Student: The target is the bacterial Holliday junction resolvase RuvC: MKTKFQEDFILALYPFSRGFAFVLFKGPNSPFDWGIKEIKEKHKNAKILETIKELIDRYSPEVIVIEDALDHASRRSFRIKKLYRMLTHLAATEYIDLFRFSNSAVKEYFASVGATTKYEIALAIGRQIPAFGHRLPRIRKPWMSADPRQSLFDAAALGLVYYGSIGIPSPYNPVSS

The starting design is a 65-residue minibinder: MTKEEKIEKVREILKKNMEKNFPLLLKIAEEVDDEESFKKSEKVLRKAEKERLKFLIKEIKKIFS

Folding the sequences together gives this model.
Amino acid sequence: MKTKFQEDFILALYPFSRGFAFVLFKGPNSPFDWGIKEIKEKHKNAKILETIKELIDRYSPEVIVIEDALDHASRRSFRIKKLYRMLTHLAATEYIDLFRFSNSAVKEYFASVGATTKYEIALAIGRQIPAFGHRLPRIRKPWMSADPRQSLFDAAALGLVYYGSIGIPSPYNPVSS
Amino acid sequence: MTKEEKIEKVREILKKNMEKNFPLLLKIAEEVDDEESFKKSEKVLRKAEKERLKFLIKEIKKIFS
């Protein structure tokens, strides 16, 4: 049985140094499941791929959304860049459509509501998605380690940009609505 | 074979095809740590992906021939 558009699951993913965050959307601003998975195992990428495969098997998403971090300007580590390349192959193996958005594309999408930093974007999302409102990260200085809660919102932002790219109305970018 | 039996057979082929490649992906994730070796591994993955697609198309054609 095939389900179109607003009933299709979209899996947004954001890897970080200690694991990954995900948001499973069943429509714009309609998160169905989400989490921050910290991976303590030695082979982080293998365990992350296993966990993502479990999500794929459980929810059968039609789309995966990730950051576009493969260009030379990206500051992501080699391990994370390798993971992004492996996610391309996982999506191909699972016959899932994969979409990538750069940090610039995400920032541009949220700029119309005055959100330009990752933290400001998280605030904008938290105001619109009640389930995420109490999950906001602490404000961090550049020298401090990243708060894993920010990664949840980075994943959410990617999924929301995807919905905007296919023309779904959005409170974050009036041009997209 | 009925239409429903053909569709179910395609589903079985797709599921089995998908199951063959994930262990290879995991093995590469565990064992390959340098860029040059990873590029070689990606070539193997792409070849396997292409060969699987050709096999799938061939099997679907048989079912609906």

Where do the two meet?

Tutor: Every verdict on binding here is computed from predicted structures, with nothing measured. Two binder helices lie against a mostly helical site. The target offers nonpolar surface at Ala46, Leu49, Met86 and Leu90, positive charges at Lys82 and Arg85, and rings at Phe78, His89 and Tyr95.

Student: What does p.Leu56Phe do? The binder's Leu56, in helix 2, rests against target Tyr95.

Tutor: The modelled interface is essentially unchanged, so leucine stays. Phe56 only grazes Tyr95, which suggests that offering one ring to another does not ensure useful stacking.

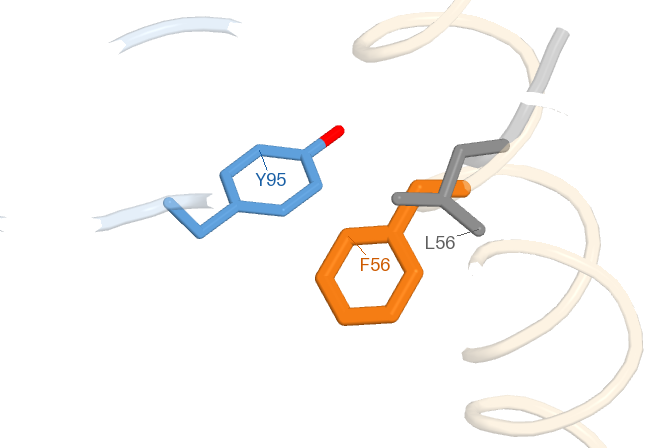
The substitution p.Leu56Phe beside target Tyr95, with the old side chain gray, the new one orange and the target's residues blue. Dashes in these pictures mark polar contacts in a single prediction; only those that persist from model to model count as bonds in the text.

Student: Binder Glu42, in helix 2, forms a salt bridge with target Arg85 and a hydrogen bond with His89. How does p.Glu42Val fare?

Tutor: This variant is expected to be a far weaker binder and is dropped. It cannot be placed reliably on the target. A short, nonpolar valine can supply neither of glutamate's polar interactions, which probably explains the loss.

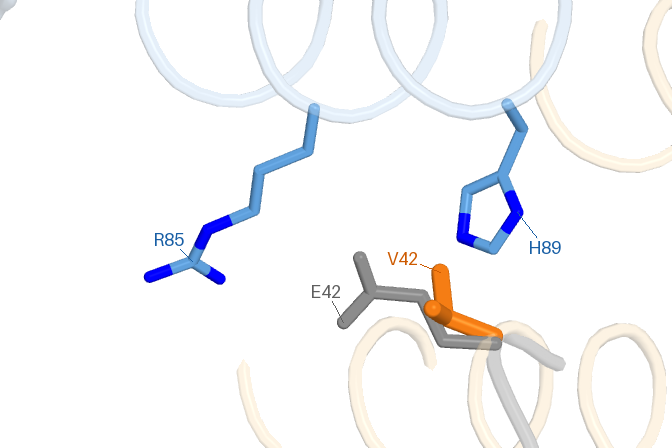
The substitution p.Glu42Val with target Arg85 and His89.

Student: And p.Phe22Asp + p.Glu35Ile? Binder Phe22, in helix 1, lies against target Leu49, Glu50, Lys53 and Leu90. Binder Glu35, in helix 2, touches target Phe78 and pairs with Arg85.

Tutor: The modelled interface deteriorates sharply, and the starting design stands. No dependable arrangement emerges. Aspartate would put a charge near the target's leucines and Glu50, while isoleucine gives up a salt bridge, so either substitution could be responsible.

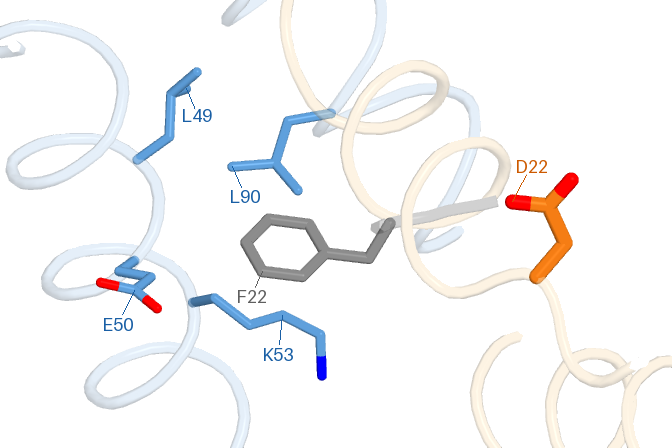
The substitution p.Phe22Asp, overlaid on the earlier design's pose, with target Leu49, Glu50, Lys53 and Leu90.

Student: What about p.Phe22Ala + p.Leu26Trp? It changes that same phenylalanine and binder Leu26, one turn along, which touches target Ala46 and Glu50.

Tutor: Predicted affinity stays about level, and the pair is not kept. Ala22 makes no lasting contact, but Trp26 covers target Leu49, Glu50 and Lys53, and binder Met18 also reaches Lys53. The tryptophan seems to compensate for the missing ring from a neighbouring position.

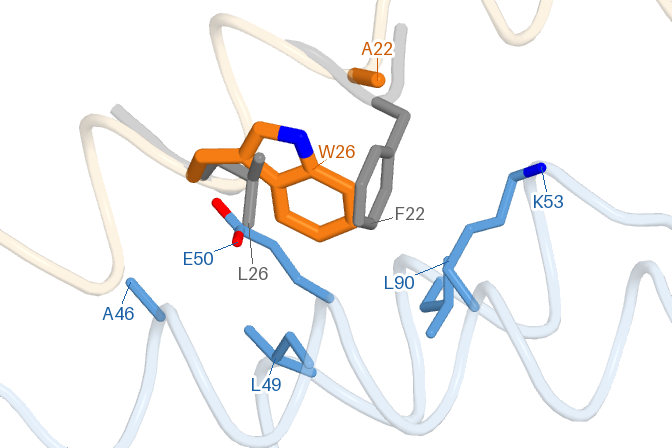
The substitutions p.Phe22Ala + p.Leu26Trp with target Ala46, Leu49, Glu50, Lys53 and Leu90.

Student: In helix 1, binder Leu14 touches target Tyr95, and binder Ala29 sits against target Asn45, Ala46 and Met86. What follows from p.Leu14His + p.Ala29Tyr?

Tutor: Together they are expected to reduce affinity greatly, so neither is retained. The binder's placement becomes uncertain. Tyrosine may be too bulky for the space alanine occupies, though the more polar histidine could also contribute.

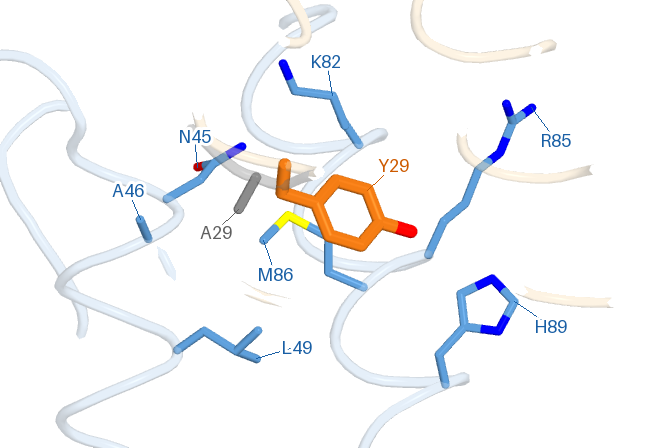
The substitution p.Ala29Tyr with target Asn45, Ala46, Leu49, Lys82, Arg85, Met86 and His89.

Student: Binder Leu45, in helix 2, leans on target His89. What happens with p.Leu45Gln?

Tutor: The modelled interface deteriorates, and leucine remains. Gln45 still touches His89, but binder Asp33 and Glu35 lose their respective salt bridges to target Lys82 and Arg85. A nonpolar side chain here may seat the helix better.

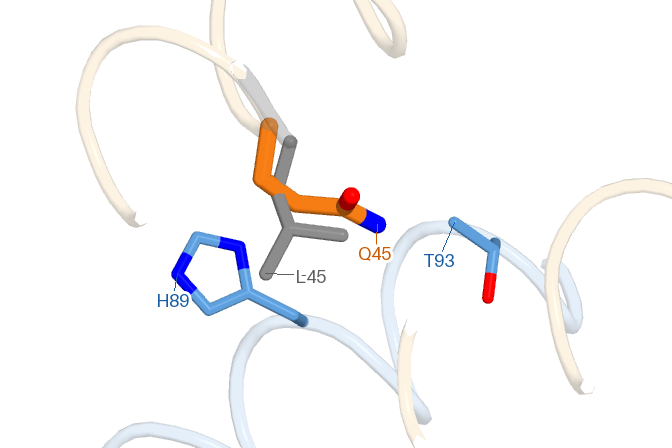
The substitution p.Leu45Gln with target His89 and Thr93.

Student: What if p.Glu42Trp replaces the glutamate that bonds to target Arg85 and His89?

Tutor: That variant is expected to be a weaker binder and is set aside. Trp42 lies across target Arg85, Met86 and His89 without the polar bonds, and binder Ile28 loses its contact with Met86. Added packing apparently cannot fully replace the charge pairing.

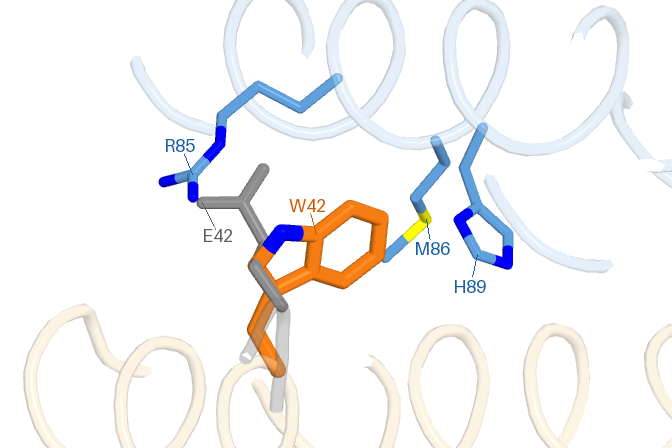
The substitution p.Glu42Trp with target Arg85, Met86 and His89.

Student: How about p.Leu56Ile, at the binder leucine resting on target Tyr95?

Tutor: Expected affinity hardly moves, so the starting design is still the best design so far. Ile56 keeps the Tyr95 contact. With phenylalanine also tolerated, this position seems indifferent among the hydrophobic shapes tried.

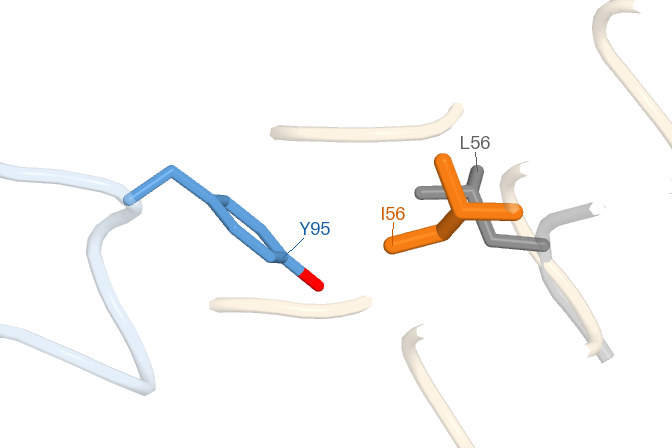
The substitution p.Leu56Ile beside target Tyr95.

Student: And p.Glu42Thr, which offers a hydroxyl where glutamate engages target Arg85 and His89?

Tutor: The modelled interface deteriorates severely, and Glu42 stays. There is no trustworthy pose to inspect. Threonine, like valine, is short, uncharged and branched near the backbone, which suits helices poorly. All three replacements suggest that reach and negative charge matter here.

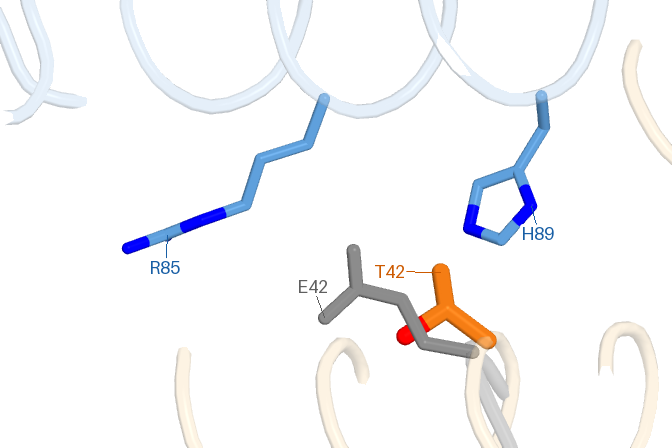
The substitution p.Glu42Thr with target Arg85 and His89.

Student: What comes of p.Glu30Lys + p.Phe38Leu? Binder Glu30, in helix 1, touches target His43 and Ala46, with a backbone hydrogen bond to His43. Binder Phe38, in helix 2, contacts target Lys82, Arg85 and Met86.

Tutor: The pair is expected to enhance affinity, giving a new best design so far. Lys30 keeps both neighbours but lacks the hydrogen bond, and Leu38 touches only Lys82 and Arg85. Binder Ala29 gains a backbone hydrogen bond to target Lys82, and binder Glu42 settles against Arg85. The smaller leucine may ease the fit, but the two substitutions' shares are unresolved.

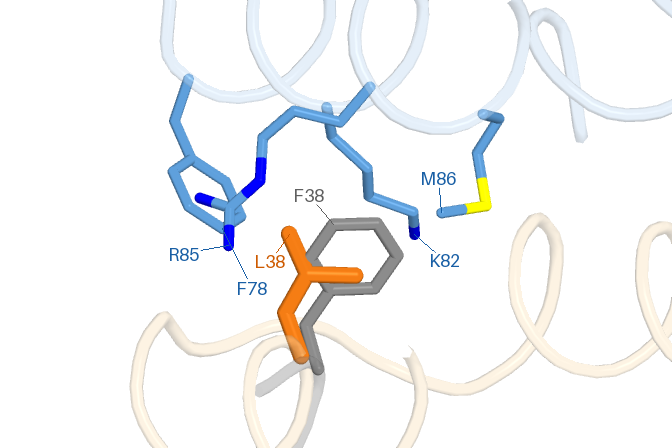
The substitution p.Phe38Leu with target Phe78, Lys82, Arg85 and Met86.

Student: On that background, what does p.Val32Gly do? Val32, in the binder's loop, has a backbone hydrogen bond to target Lys82.

Tutor: The modelled interface improves, and glycine is carried forward. The bond to Lys82 persists, and binder Asp33 now bonds backbone to backbone with target Arg79, although the salt bridges from binder Asp33 and Glu35 disappear. Glycine's flexibility plausibly lets the loop lie more comfortably against the target.

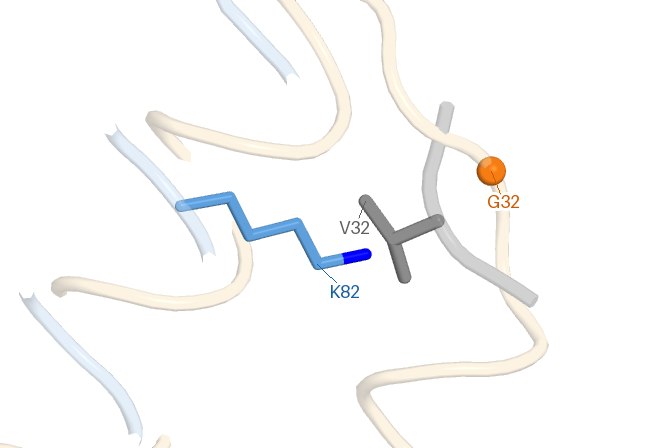
The substitution p.Val32Gly with target Lys82, the old binder overlaid on the new pose.

Student: Binder Pro23, in helix 1, has no stable contact with the target. What is the effect of p.Pro23Ala?

Tutor: This variant is expected to be a stronger binder and becomes the best design so far. Ala23 has no stable contact either, but binder Asn21 gains a hydrogen bond to target His89. Proline interrupts a helix's backbone hydrogen bonding, so replacing it may position its neighbours better.

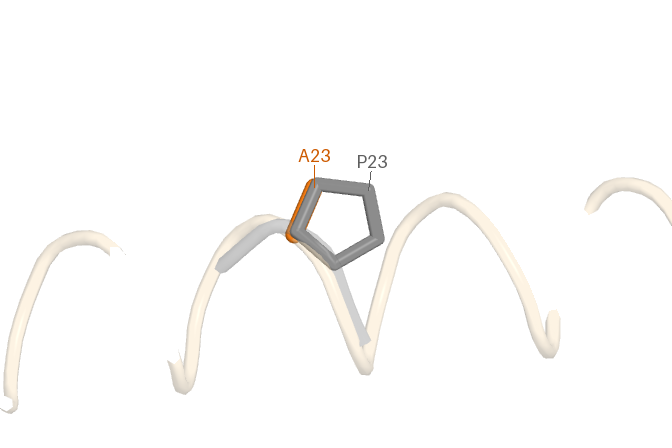
The substitution p.Pro23Ala, with no target residue near enough to draw.

Student: Binder Leu38 now touches target Lys81 and Lys82. What about restoring the original residue with p.Leu38Phe?

Tutor: It is expected to reduce affinity substantially, so leucine is kept. The binder shifts, Phe38 finds no consistent contact, binder Asn21 loses its bond to target His89, and binder Phe22 leaves target Leu49 and Glu50. The ring fits in the starting design, so it probably conflicts with the arrangement that has developed since.

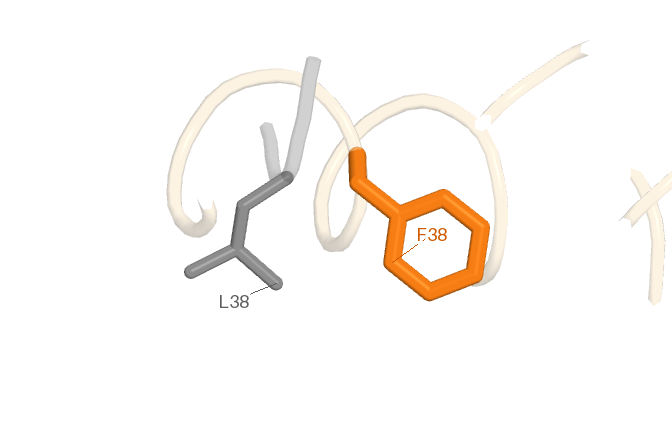
The substitution p.Leu38Phe, the old binder overlaid on the new pose, with no target residue near enough to draw.

Student: And p.Asn17Asp? Binder Asn17, in helix 1, begins with a hydrogen bond to target Tyr95 but by now has no regular partner.

Tutor: Here the modelled interface improves, and aspartate is adopted. Asp17 merely brushes Tyr95, while binder Arg52 gains a hydrogen bond to that tyrosine. The new charge might help orient the arginine, but the contacts do not establish this.

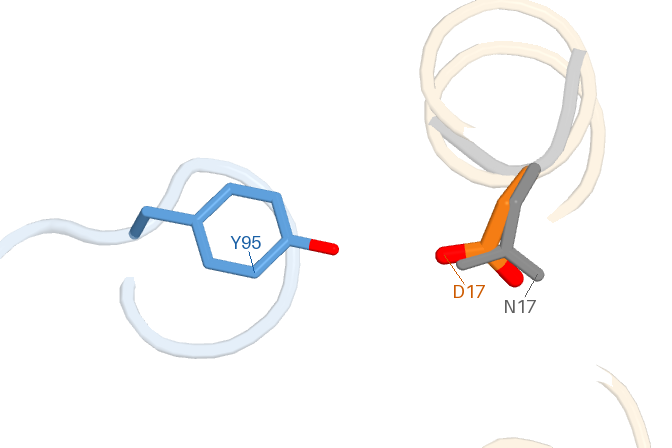
The substitution p.Asn17Asp beside target Tyr95.

Student: Glu31, in the binder's loop, only skims target Lys82. How does p.Glu31Leu fare?

Tutor: The variant is expected to be a much weaker binder, so glutamate stays. Leu31 makes a backbone hydrogen bond to Lys82, but the binder sits differently. Losing a negative charge near this basic surface may matter, though so faint an original contact hardly explains the size of the effect.

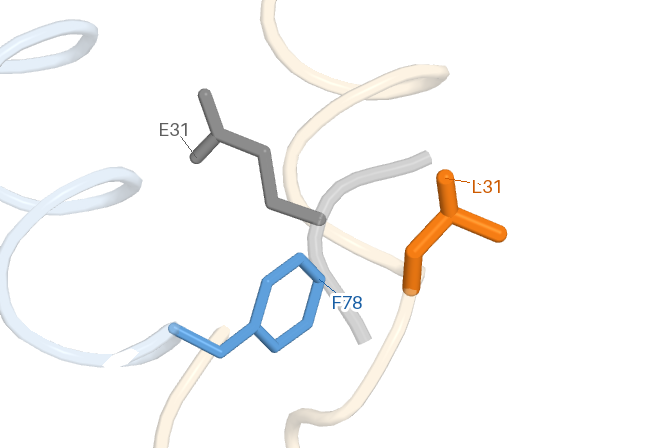
The substitution p.Glu31Leu with target Phe78, the old binder overlaid on the new pose.

Student: Which design is best overall?

Tutor: The one carrying p.Asn17Asp + p.Pro23Ala + p.Glu30Lys + p.Val32Gly + p.Phe38Leu. Its interface is confidently predicted, and it is expected to be a far stronger binder than the starting design.

Its sequence is: MTKEEKIEKVREILKKDMEKNFALLLKIAKEGDDEESLKKSEKVLRKAEKERLKFLIKEIKKIFS

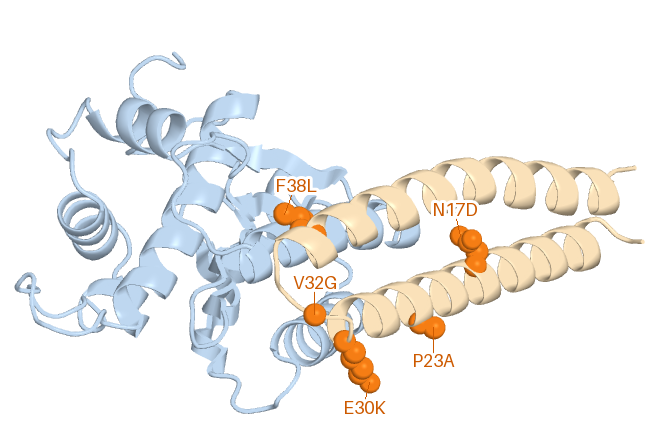
The final complex, with the target pale blue, the binder pale orange and side chains that differ from the start as orange spheres.

Student: So what does this target want from a binder?

Tutor: The predictions favor a nonpolar face on helix 1. Binder Phe22, Leu25, Leu26, Ile28 and a small Ala29 cover target Ala46, Leu49, Met86 and Leu90, with an aromatic ring at either 22 or 26. On helix 2 they favor leucines at 38 and 45, and Glu42 paired with target Arg85. Binder Glu49 also engages Arg85 and His89, while binder Asn21 and Arg52 hydrogen-bond to target His89 and Tyr95 respectively. In support, they favor Asp17, a helix-friendly Ala23, and a loop with Glu31 and Gly32 that makes backbone bonds to target Arg79 and Lys82.

They disfavor uncharged replacements for Glu42, glutamine at 45, leucine at 31 and, in the reworked binder, phenylalanine at 38. Charge at 22 and bulk at 29 also look risky, though each appears only alongside another substitution.